The target was the bacterial large ribosomal subunit protein uL29.

Target sequence: MSKARDELNILRNLSDEELLRRVDELKRTLFALRSLVKIEGKGNSGQIRNAKKEIARILTIIRERQISKEKNTYKK

Starting nanobody (VHH), numbered sequentially along the chain like the target: QVQLVESGGGLVQAGGSLRLSCAASGSGFRIEGMGWYRQAPGKQRELVAVIFPAGITLYADSVEGRSTISSDNAKNTVYLQLSSLKPEDTAVYYCNALVTYPDGPGRPYSYWGQGTQVTVSS

Modelled complex:
């Protein structure tokens, strides 16, 4: 099974508030990881890459929901 | 002001397990990461494990597969479960917290506990 497909399905079940909270957590984690790498040497390029990928997936879902919301607003 | 209190250290036989705890207290700060470093006699302090927001974890190669870091956010407490302990794991284990202050300069500050001794006998 594709890990990316499973992760996307999990994210699609989250509310907009939950998705935005997750983005904040991921951005804070990226900041902390970069600070730790600076102190401890090279560190965790893989974990940084994975966090960036999750942020991108979340932003895609939010954009898709915004487009759907705009269509529904016009039909009212 | 952040204060860190470690517990759970002690003497254990090789192959055994220990669970270390660290509680952060104080107010006016935001925890950006918490974890554990260790220092053996005559050696430099080294990373053991760190947990960040989002639940992301980082482990030193020397303890990967033998340790698990977790957090209880309601208590601002982090736990390190060490298993399959070796004499080489003997060290003082220090809790570390990386924090930011909402009203501060925007850069992180690092705080350390007093340390807890772990001794692994053969």
């Amino acid at each position: 099974m594709s890990k990316a497909r499973d992760e996307l399905n999990i994210l699609r079940n989250l509310s907009d508030e939950e998705l935005l909270r997750r983005v904040d957590e991921l951005k804070r984690t990226l900041f902390a990881l970069r600070s730790l790498v600076k102190i401890e040497g090279k560190g965790n390029s893989g974990q940084i890459r994975n966090a960036k990928k999750e942020i991108a997936r979340i932003l895609t879902i939010i954009r898709e929901r915004q487009i759907s919301k705009e269509k529904n607003t016009y039909k009212k | 002001q952040v204060q860190l209190v470690e517990s759970g250290g002690g003497l254990v036989q090789a192959g055994g397990s220990l669970r270390l705890s660290c509680a952060a207290s104080g107010s006016g700060f935001r925890i950006e990461g918490m974890g554990w470093y260790r220092q053996a006699p005559g050696k430099q302090r080294e990373l053991v494990a760190v947990i960040f927001p989002a639940g992301i974890t980082l482990y030193a190669d020397s303890v990967e597969g033998r340790s698990t870091i977790s957090s209880d956010n309601a208590k601002n407490t982090v736990y390190l479960q060490l298993s399959s302990l070796k004499p080489e794991d003997t060290a003082v284990y220090y809790c570390n917290a990386l924090v930011t202050y909402p009203d501060g300069p925007g850069r992180p500050y690092s705080y350390w506990g007093q340390g807890t001794q772990v001794t692994v006998s053969s």

All structures and outcomes below came from computational prediction, and none from laboratory measurement.

## Mutant 1: Leu58Ile

Taken alone, Leu58Ile in CDR2 was predicted to bind about as tightly as the starting design, which remained the working design. Leucine lay against target Asn44, and isoleucine kept that contact while also reaching Leu33. Elsewhere, binder Ala54 gained a backbone hydrogen bond to target Thr29, and binder Ile56 met target Gln47. The similarly sized hydrophobic side chains appeared interchangeable.

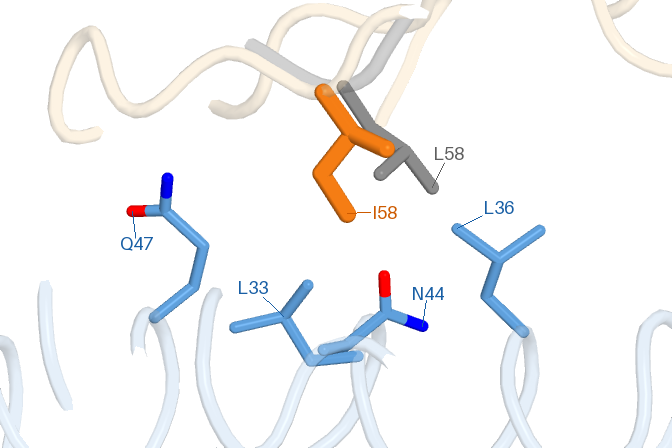
Leu58Ile near target Leu33, Leu36, Asn44 and Gln47, with the old side chain in gray, the new one in orange and target residues in blue. These views use one predicted model apiece and draw its polar contacts as dashes; a bond that most other predictions lack is treated as absent in the text.

## Mutant 2: Thr57Gln

The Thr57Gln form of the binder was expected to grip the target just as tightly as the working design, and was not kept. Both residues at this CDR2 position formed a backbone hydrogen bond to target Gln47. A bond made through the main chain can survive a change of side chain, which probably explained the tolerance.

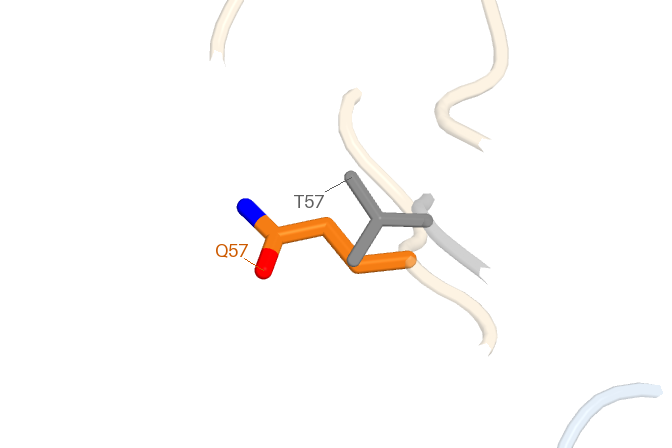
Thr57Gln, with no target residue close enough to be drawn.

## Mutant 3: Thr100Phe

The prediction for Thr100Phe in CDR3 was a binder likely on par with the working design, which stayed unchanged. Threonine only grazed target Phe31, and phenylalanine made no lasting target contact, although aromatic rings can pack well together. The contacts from binder Ala54 to target Thr29 and from binder Ile56 to target Gln47 appeared again, without evident benefit.

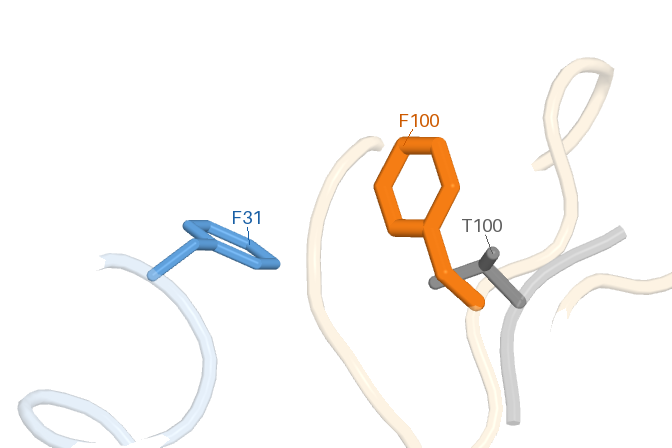
Thr100Phe beside target Phe31.

## Mutant 4: Phe52Leu

Binding was modelled for Phe52Leu in CDR2, and the substitution hurt it, so phenylalanine stayed. Its ring had rested on target Thr29, Ala32 and Leu33, along one face of a helix. With leucine, the binder could not be placed reliably. The smaller, branched side chain presumably failed to cover this largely nonpolar patch as the flat ring had.

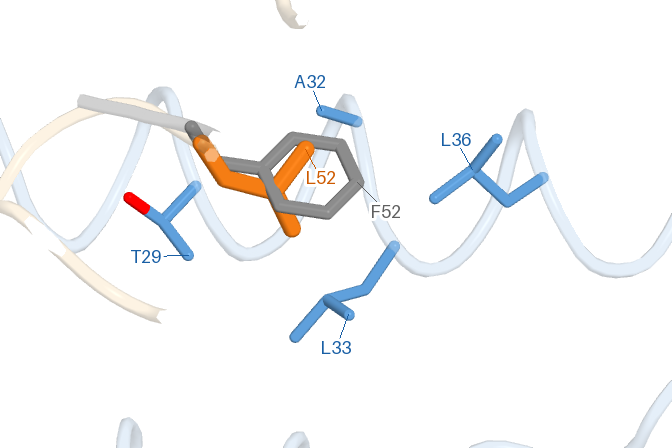
Phe52Leu with target Thr29, Ala32, Leu33 and Leu36.

## Mutant 5: Ala54Tyr/Leu58Asn

Once Ala54Tyr/Leu58Asn was introduced into CDR2, the binder was predicted to hold the target more loosely than the working design, and the pair was dropped. Ala54 had nestled against target Glu25 and Leu26, with a backbone hydrogen bond to Arg22, while Leu58 had touched target Asn44. The mutant had no dependable binding geometry. Crowding by tyrosine and loss of hydrophobic surface with asparagine were both plausible causes, but could not be separated.

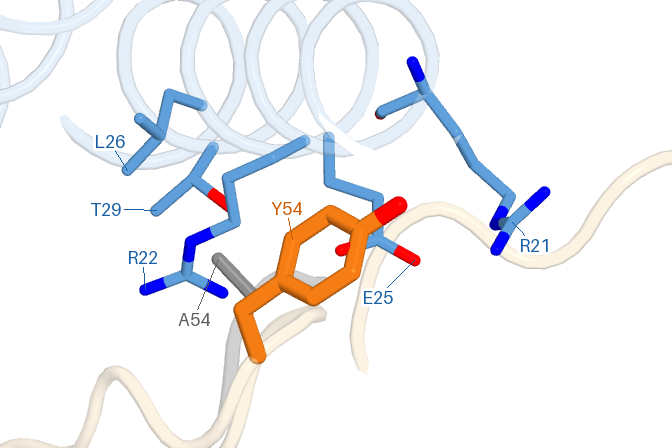
Ala54Tyr, laid onto the earlier design's pose, with target Arg21, Arg22, Glu25, Leu26 and Thr29.

## Mutant 6: Glu32Gln

For Glu32Gln in CDR1, the computed verdict on binding was neutral, and the working design stood. Glutamate had formed a salt bridge with target Arg28, whereas glutamine hydrogen-bonded to that arginine and lay against it. Binder Pro53 and Ala54 also gained contacts with target Thr29, and binder Ile56 with target Gln47. A neutral polar partner thus seemed to serve Arg28 as well as a charged one.

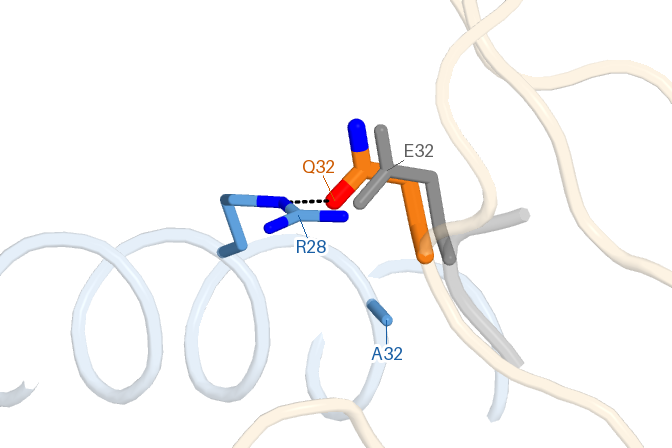
Glu32Gln with target Arg28 and Ala32.

## Mutant 7: Ala54Gln

On its own, Ala54Gln was predicted to bind less tightly than the working design and was set aside. Alanine's close fit against target Arg22, Glu25 and Leu26 gave way to an uncertain placement of the binder. Glutamine could in principle hydrogen-bond to those charged residues, but it probably needed more room than this part of CDR2 had.

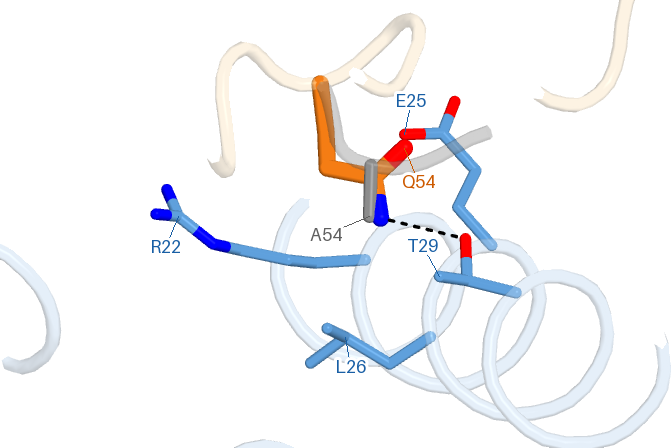
Ala54Gln with target Arg22, Glu25, Leu26 and Thr29.

## Mutant 8: Thr100Leu

The Thr100Leu form was expected to grip the target as tightly as the working design, and was not adopted. Leucine replaced threonine's marginal contact with target Phe31 with no persistent contact, and binder Leu58 lost touch with target Asn44. As with phenylalanine, a larger hydrophobic side chain seemed to find little to engage at this CDR3 position.

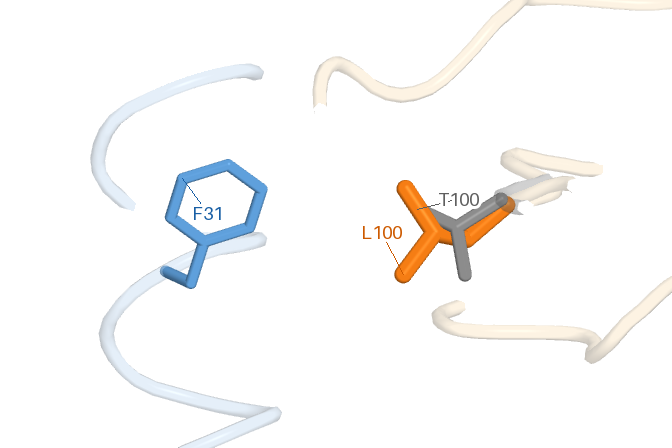
Thr100Leu beside target Phe31.

## Mutant 9: Pro108Leu

The prediction for Pro108Leu in CDR3 was a binder likely tighter than the working design, which it replaced. Proline had touched only target Phe31, whereas leucine spanned Phe31 and Ala32. Binder Glu32 also settled against target Arg28, binder Pro53 met target Thr29, and binder Ala54 gained its backbone hydrogen bond to Thr29. Similar Thr29 contacts had arisen in neutral mutants, so wider coverage of the hydrophobic patch was the likelier explanation.

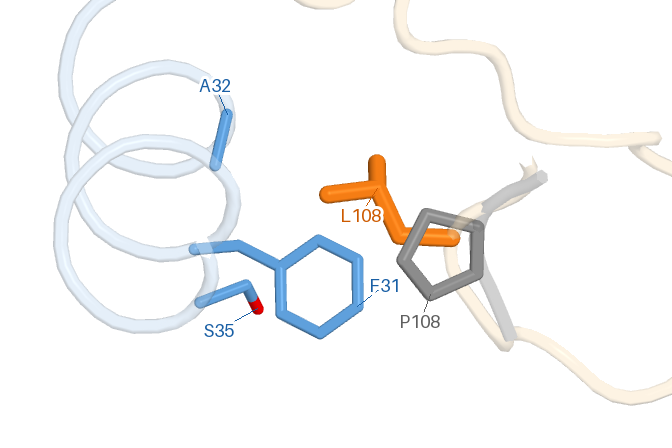
Pro108Leu with target Phe31, Ala32 and Ser35.

## Mutant 10: Leu58Val

Binding was modelled for Leu58Val, which neither helped nor hurt it and was not retained. In the new working design, Leu58 lay against target Leu33. Valine instead contacted target Leu36 and Asn44, and binder Val50 and Phe52 also reached Leu36. This CDR2 position apparently accepted different aliphatic side chains by trading one neighbor for another.

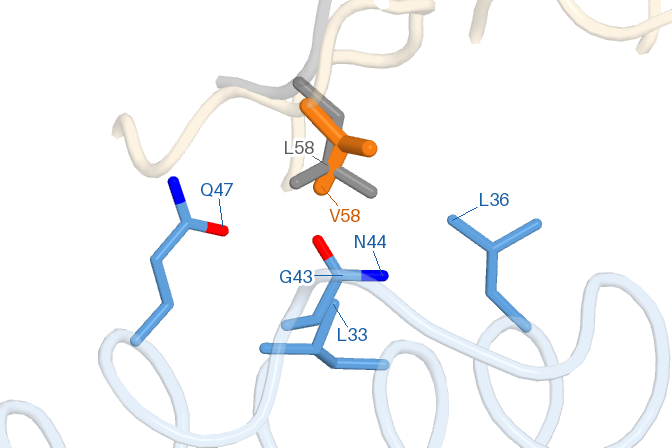
Leu58Val with target Leu33, Leu36, Gly43, Asn44 and Gln47.

## Mutant 11: Pro53Tyr/Ile56Gln

With Pro53Tyr/Ile56Gln in CDR2, the binder was predicted to grip more loosely than the working design, and neither substitution was kept. Tyrosine preserved proline's contacts with target Glu25 and Arg28 but lost Thr29. Glutamine preserved isoleucine's contact with target Thr29 but lost Gln47. Binder Val50 and Phe52 gained contact with target Leu36, evidently without compensating. Either the added bulk at 53 or the added polarity at 56 could have been responsible.

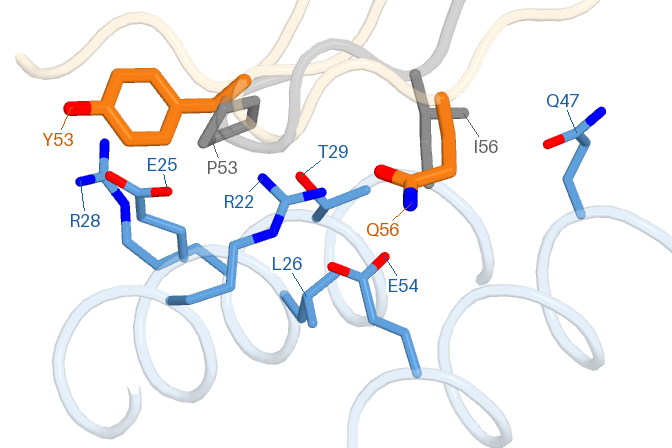
Pro53Tyr/Ile56Gln with target Arg22, Glu25, Leu26, Arg28, Thr29, Gln47 and Glu54.

## Mutant 12: Glu32Gln/Leu98Met

For Glu32Gln/Leu98Met, the computed verdict on binding was favorable, and this mutant became the working design. Glutamine again exchanged the salt bridge to target Arg28 for a hydrogen bond while still lying against it. In CDR3, Leu98 had made no stable target contact, but the longer, more flexible methionine reached target Ala32. Binder Val50 and Leu58 also met target Leu36. The earlier neutral result for Glu32Gln pointed toward methionine, but that mutant lacked Leu108, so the gain could be credited only to the pair.

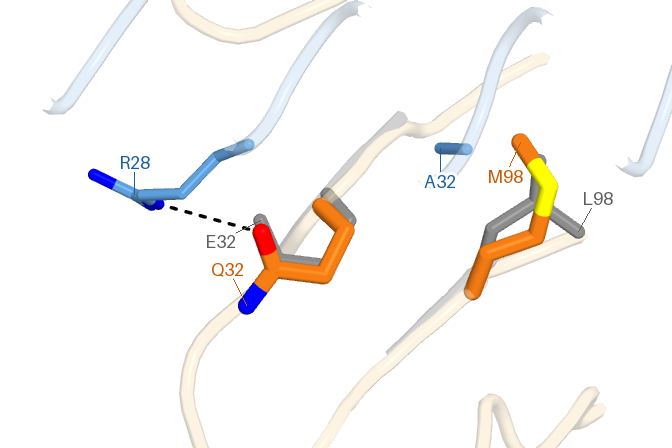
Glu32Gln/Leu98Met with target Arg28 and Ala32.

## Mutant 13: Val50His

Taken alone, Val50His in CDR2 was predicted to bind less tightly than the working design and was discarded. Both side chains touched target Leu36, so the contacts did not account for the loss. A larger, polar imidazole may simply have been a poorer neighbor for leucine than the compact, nonpolar valine.

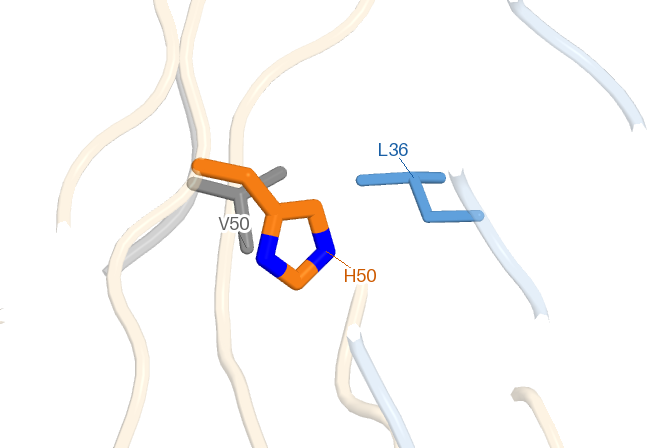
Val50His beside target Leu36.

## Mutant 14: Arg107Leu

The Arg107Leu form was expected to grip the target less tightly, so the working design kept its arginine. That CDR3 residue had only brushed target Phe31, and leucine made no sustained target contact. So small a change did little to explain the outcome. Arginine may have helped to shape the loop carrying the adjacent Leu108.

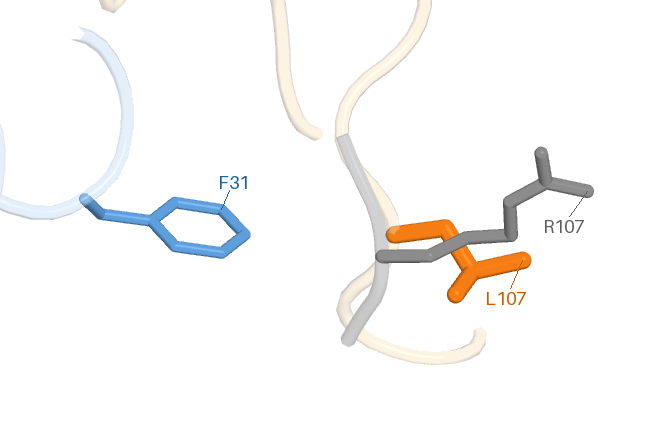
Arg107Leu near target Phe31.

## Mutant 15: Arg30Lys/Val50Ile

The prediction for Arg30Lys/Val50Ile was a binder likely looser than the working design, and it was not carried forward. In CDR1, Arg30 had formed a salt bridge with target Asp24 and lain against target Arg28 despite their like charges. Lysine lost both interactions but remained near the positive charge of Arg28. Isoleucine kept valine's contact with target Leu36, yet binder Leu58 lost Leu36, and binder Met98 and Leu108 lost target Ala32. Removing the guanidinium group, enlarging residue 50, or both may have unsettled the fit.

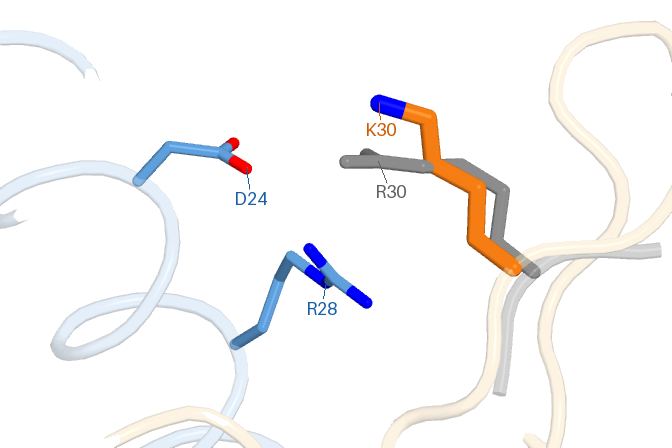
Arg30Lys with target Asp24 and Arg28.

## Mutant 16: Ala54Gln

Binding was modelled again for Ala54Gln, now in the updated working design, where it hurt binding severely and was rejected. Alanine had made backbone hydrogen bonds to target Arg22 and Thr29 while fitting against Glu25, Leu26 and Thr29. With glutamine, no trustworthy arrangement of the complex emerged. Every mutant with a larger residue here had fared worse, suggesting that the backbone could approach the helix only with a small side chain.

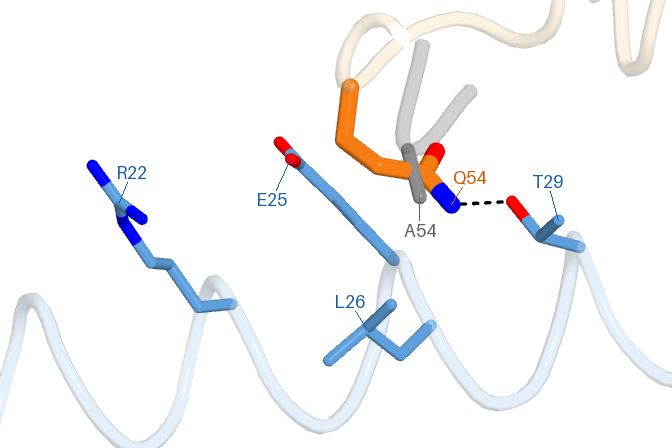
Ala54Gln in the updated design, with target Arg22, Glu25, Leu26 and Thr29.

## Mutant 17: Pro53Val

Once Pro53Val was made in CDR2, the binder was predicted to grip more tightly, and it became the working design. Valine kept proline's contacts with target Glu25 and Arg28 but not Thr29. Binder Leu58 also lost target Leu36, and binder Met98 largely withdrew from target Ala32, so the contacts did not explain the gain. Replacing the rigid proline with a compact residue may have let the loop settle better without tyrosine's bulk.

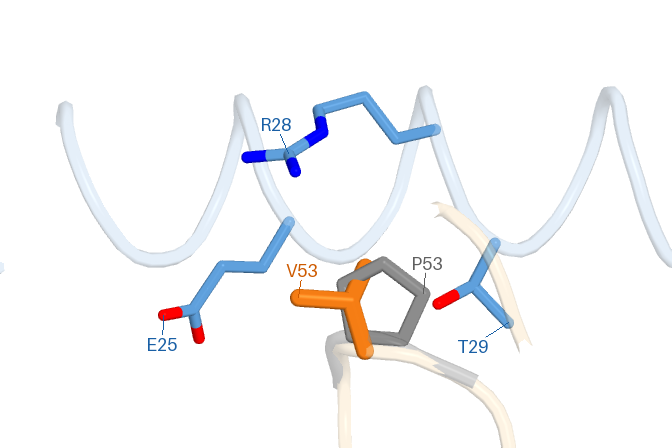
Pro53Val with target Glu25, Arg28 and Thr29.

## Mutant 18: Val53Pro/Met98Leu

For Val53Pro/Met98Leu, which restored two starting residues, the computed verdict on binding was unfavorable, and the working design was retained. Proline regained target Thr29 alongside Glu25 and Arg28, and binder Leu58 touched target Asn44. Leucine at 98, like methionine, only skimmed target Ala32. These contacts did not explain the loss. It agreed with the preceding preference for valine, but left methionine's own contribution unresolved.

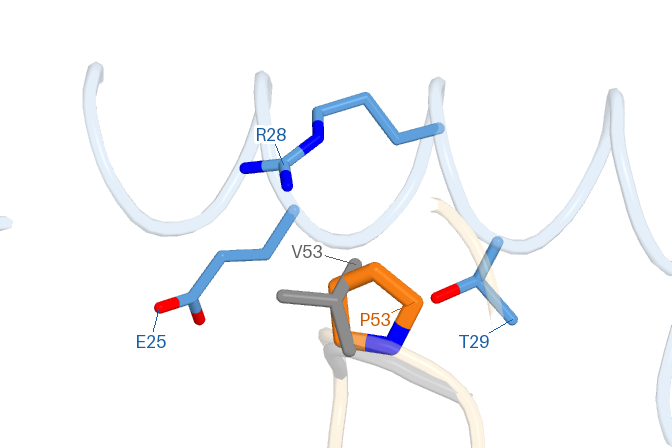
Val53Pro with target Glu25, Arg28 and Thr29.

## Final design

The best design was mutant 17, carrying Glu32Gln/Pro53Val/Leu98Met/Pro108Leu. It was predicted to bind far better than the starting nanobody, with moderate confidence in the modelled interface.

Final sequence: QVQLVESGGGLVQAGGSLRLSCAASGSGFRIQGMGWYRQAPGKQRELVAVIFVAGITLYADSVEGRSTISSDNAKNTVYLQLSSLKPEDTAVYYCNAMVTYPDGPGRLYSYWGQGTQVTVSS

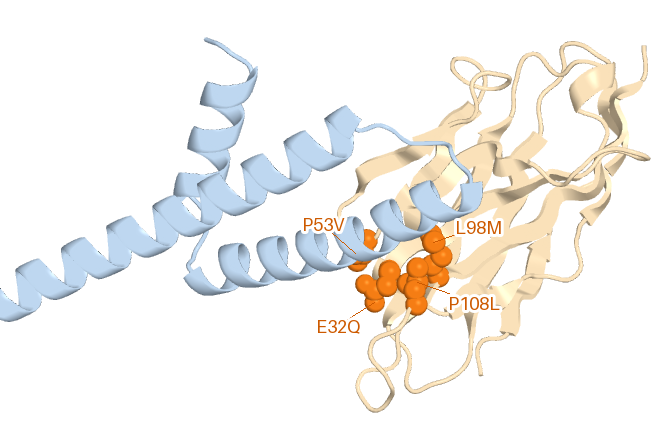
The final complex, with the target in pale blue, the binder in pale orange and the side chains that differ from the start as orange spheres.

## What the predictions favored

The predictions favored a binder fitted closely to the target's helical surface from Arg22 to Leu36. CDR2 carried much of this interface, with aromatic Phe52 over target Thr29, Ala32 and Leu33, compact Val53 against target Glu25 and Arg28, and small Ala54 hydrogen-bonding through its backbone to target Arg22 and Thr29. In CDR3, hydrophobic Leu108 was preferred to proline over target Phe31 and Ala32. Met98 was favored only as part of a pair.

In CDR1, either glutamate or glutamine at 32 suited target Arg28, which also hydrogen-bonded to the backbone of binder Ile31, while binder Arg30 paired with target Asp24. Binder Val50 and framework Leu47 offered nonpolar surfaces to target Leu36, binder Ile56 met target Thr29 and Gln47, and framework Tyr37 lay against target Glu40. Binder positions 57 and 100 tolerated the substitutions tried, and 58 accepted leucine, isoleucine or valine.

The predictions argued most strongly against enlarging binder Ala54, and also against leucine at 52 or 107 and histidine at 50. Arg30Lys, Val50Ile, Pro53Tyr, Ile56Gln and Leu58Asn were disfavored only in combinations, so the case against each remained uncertain.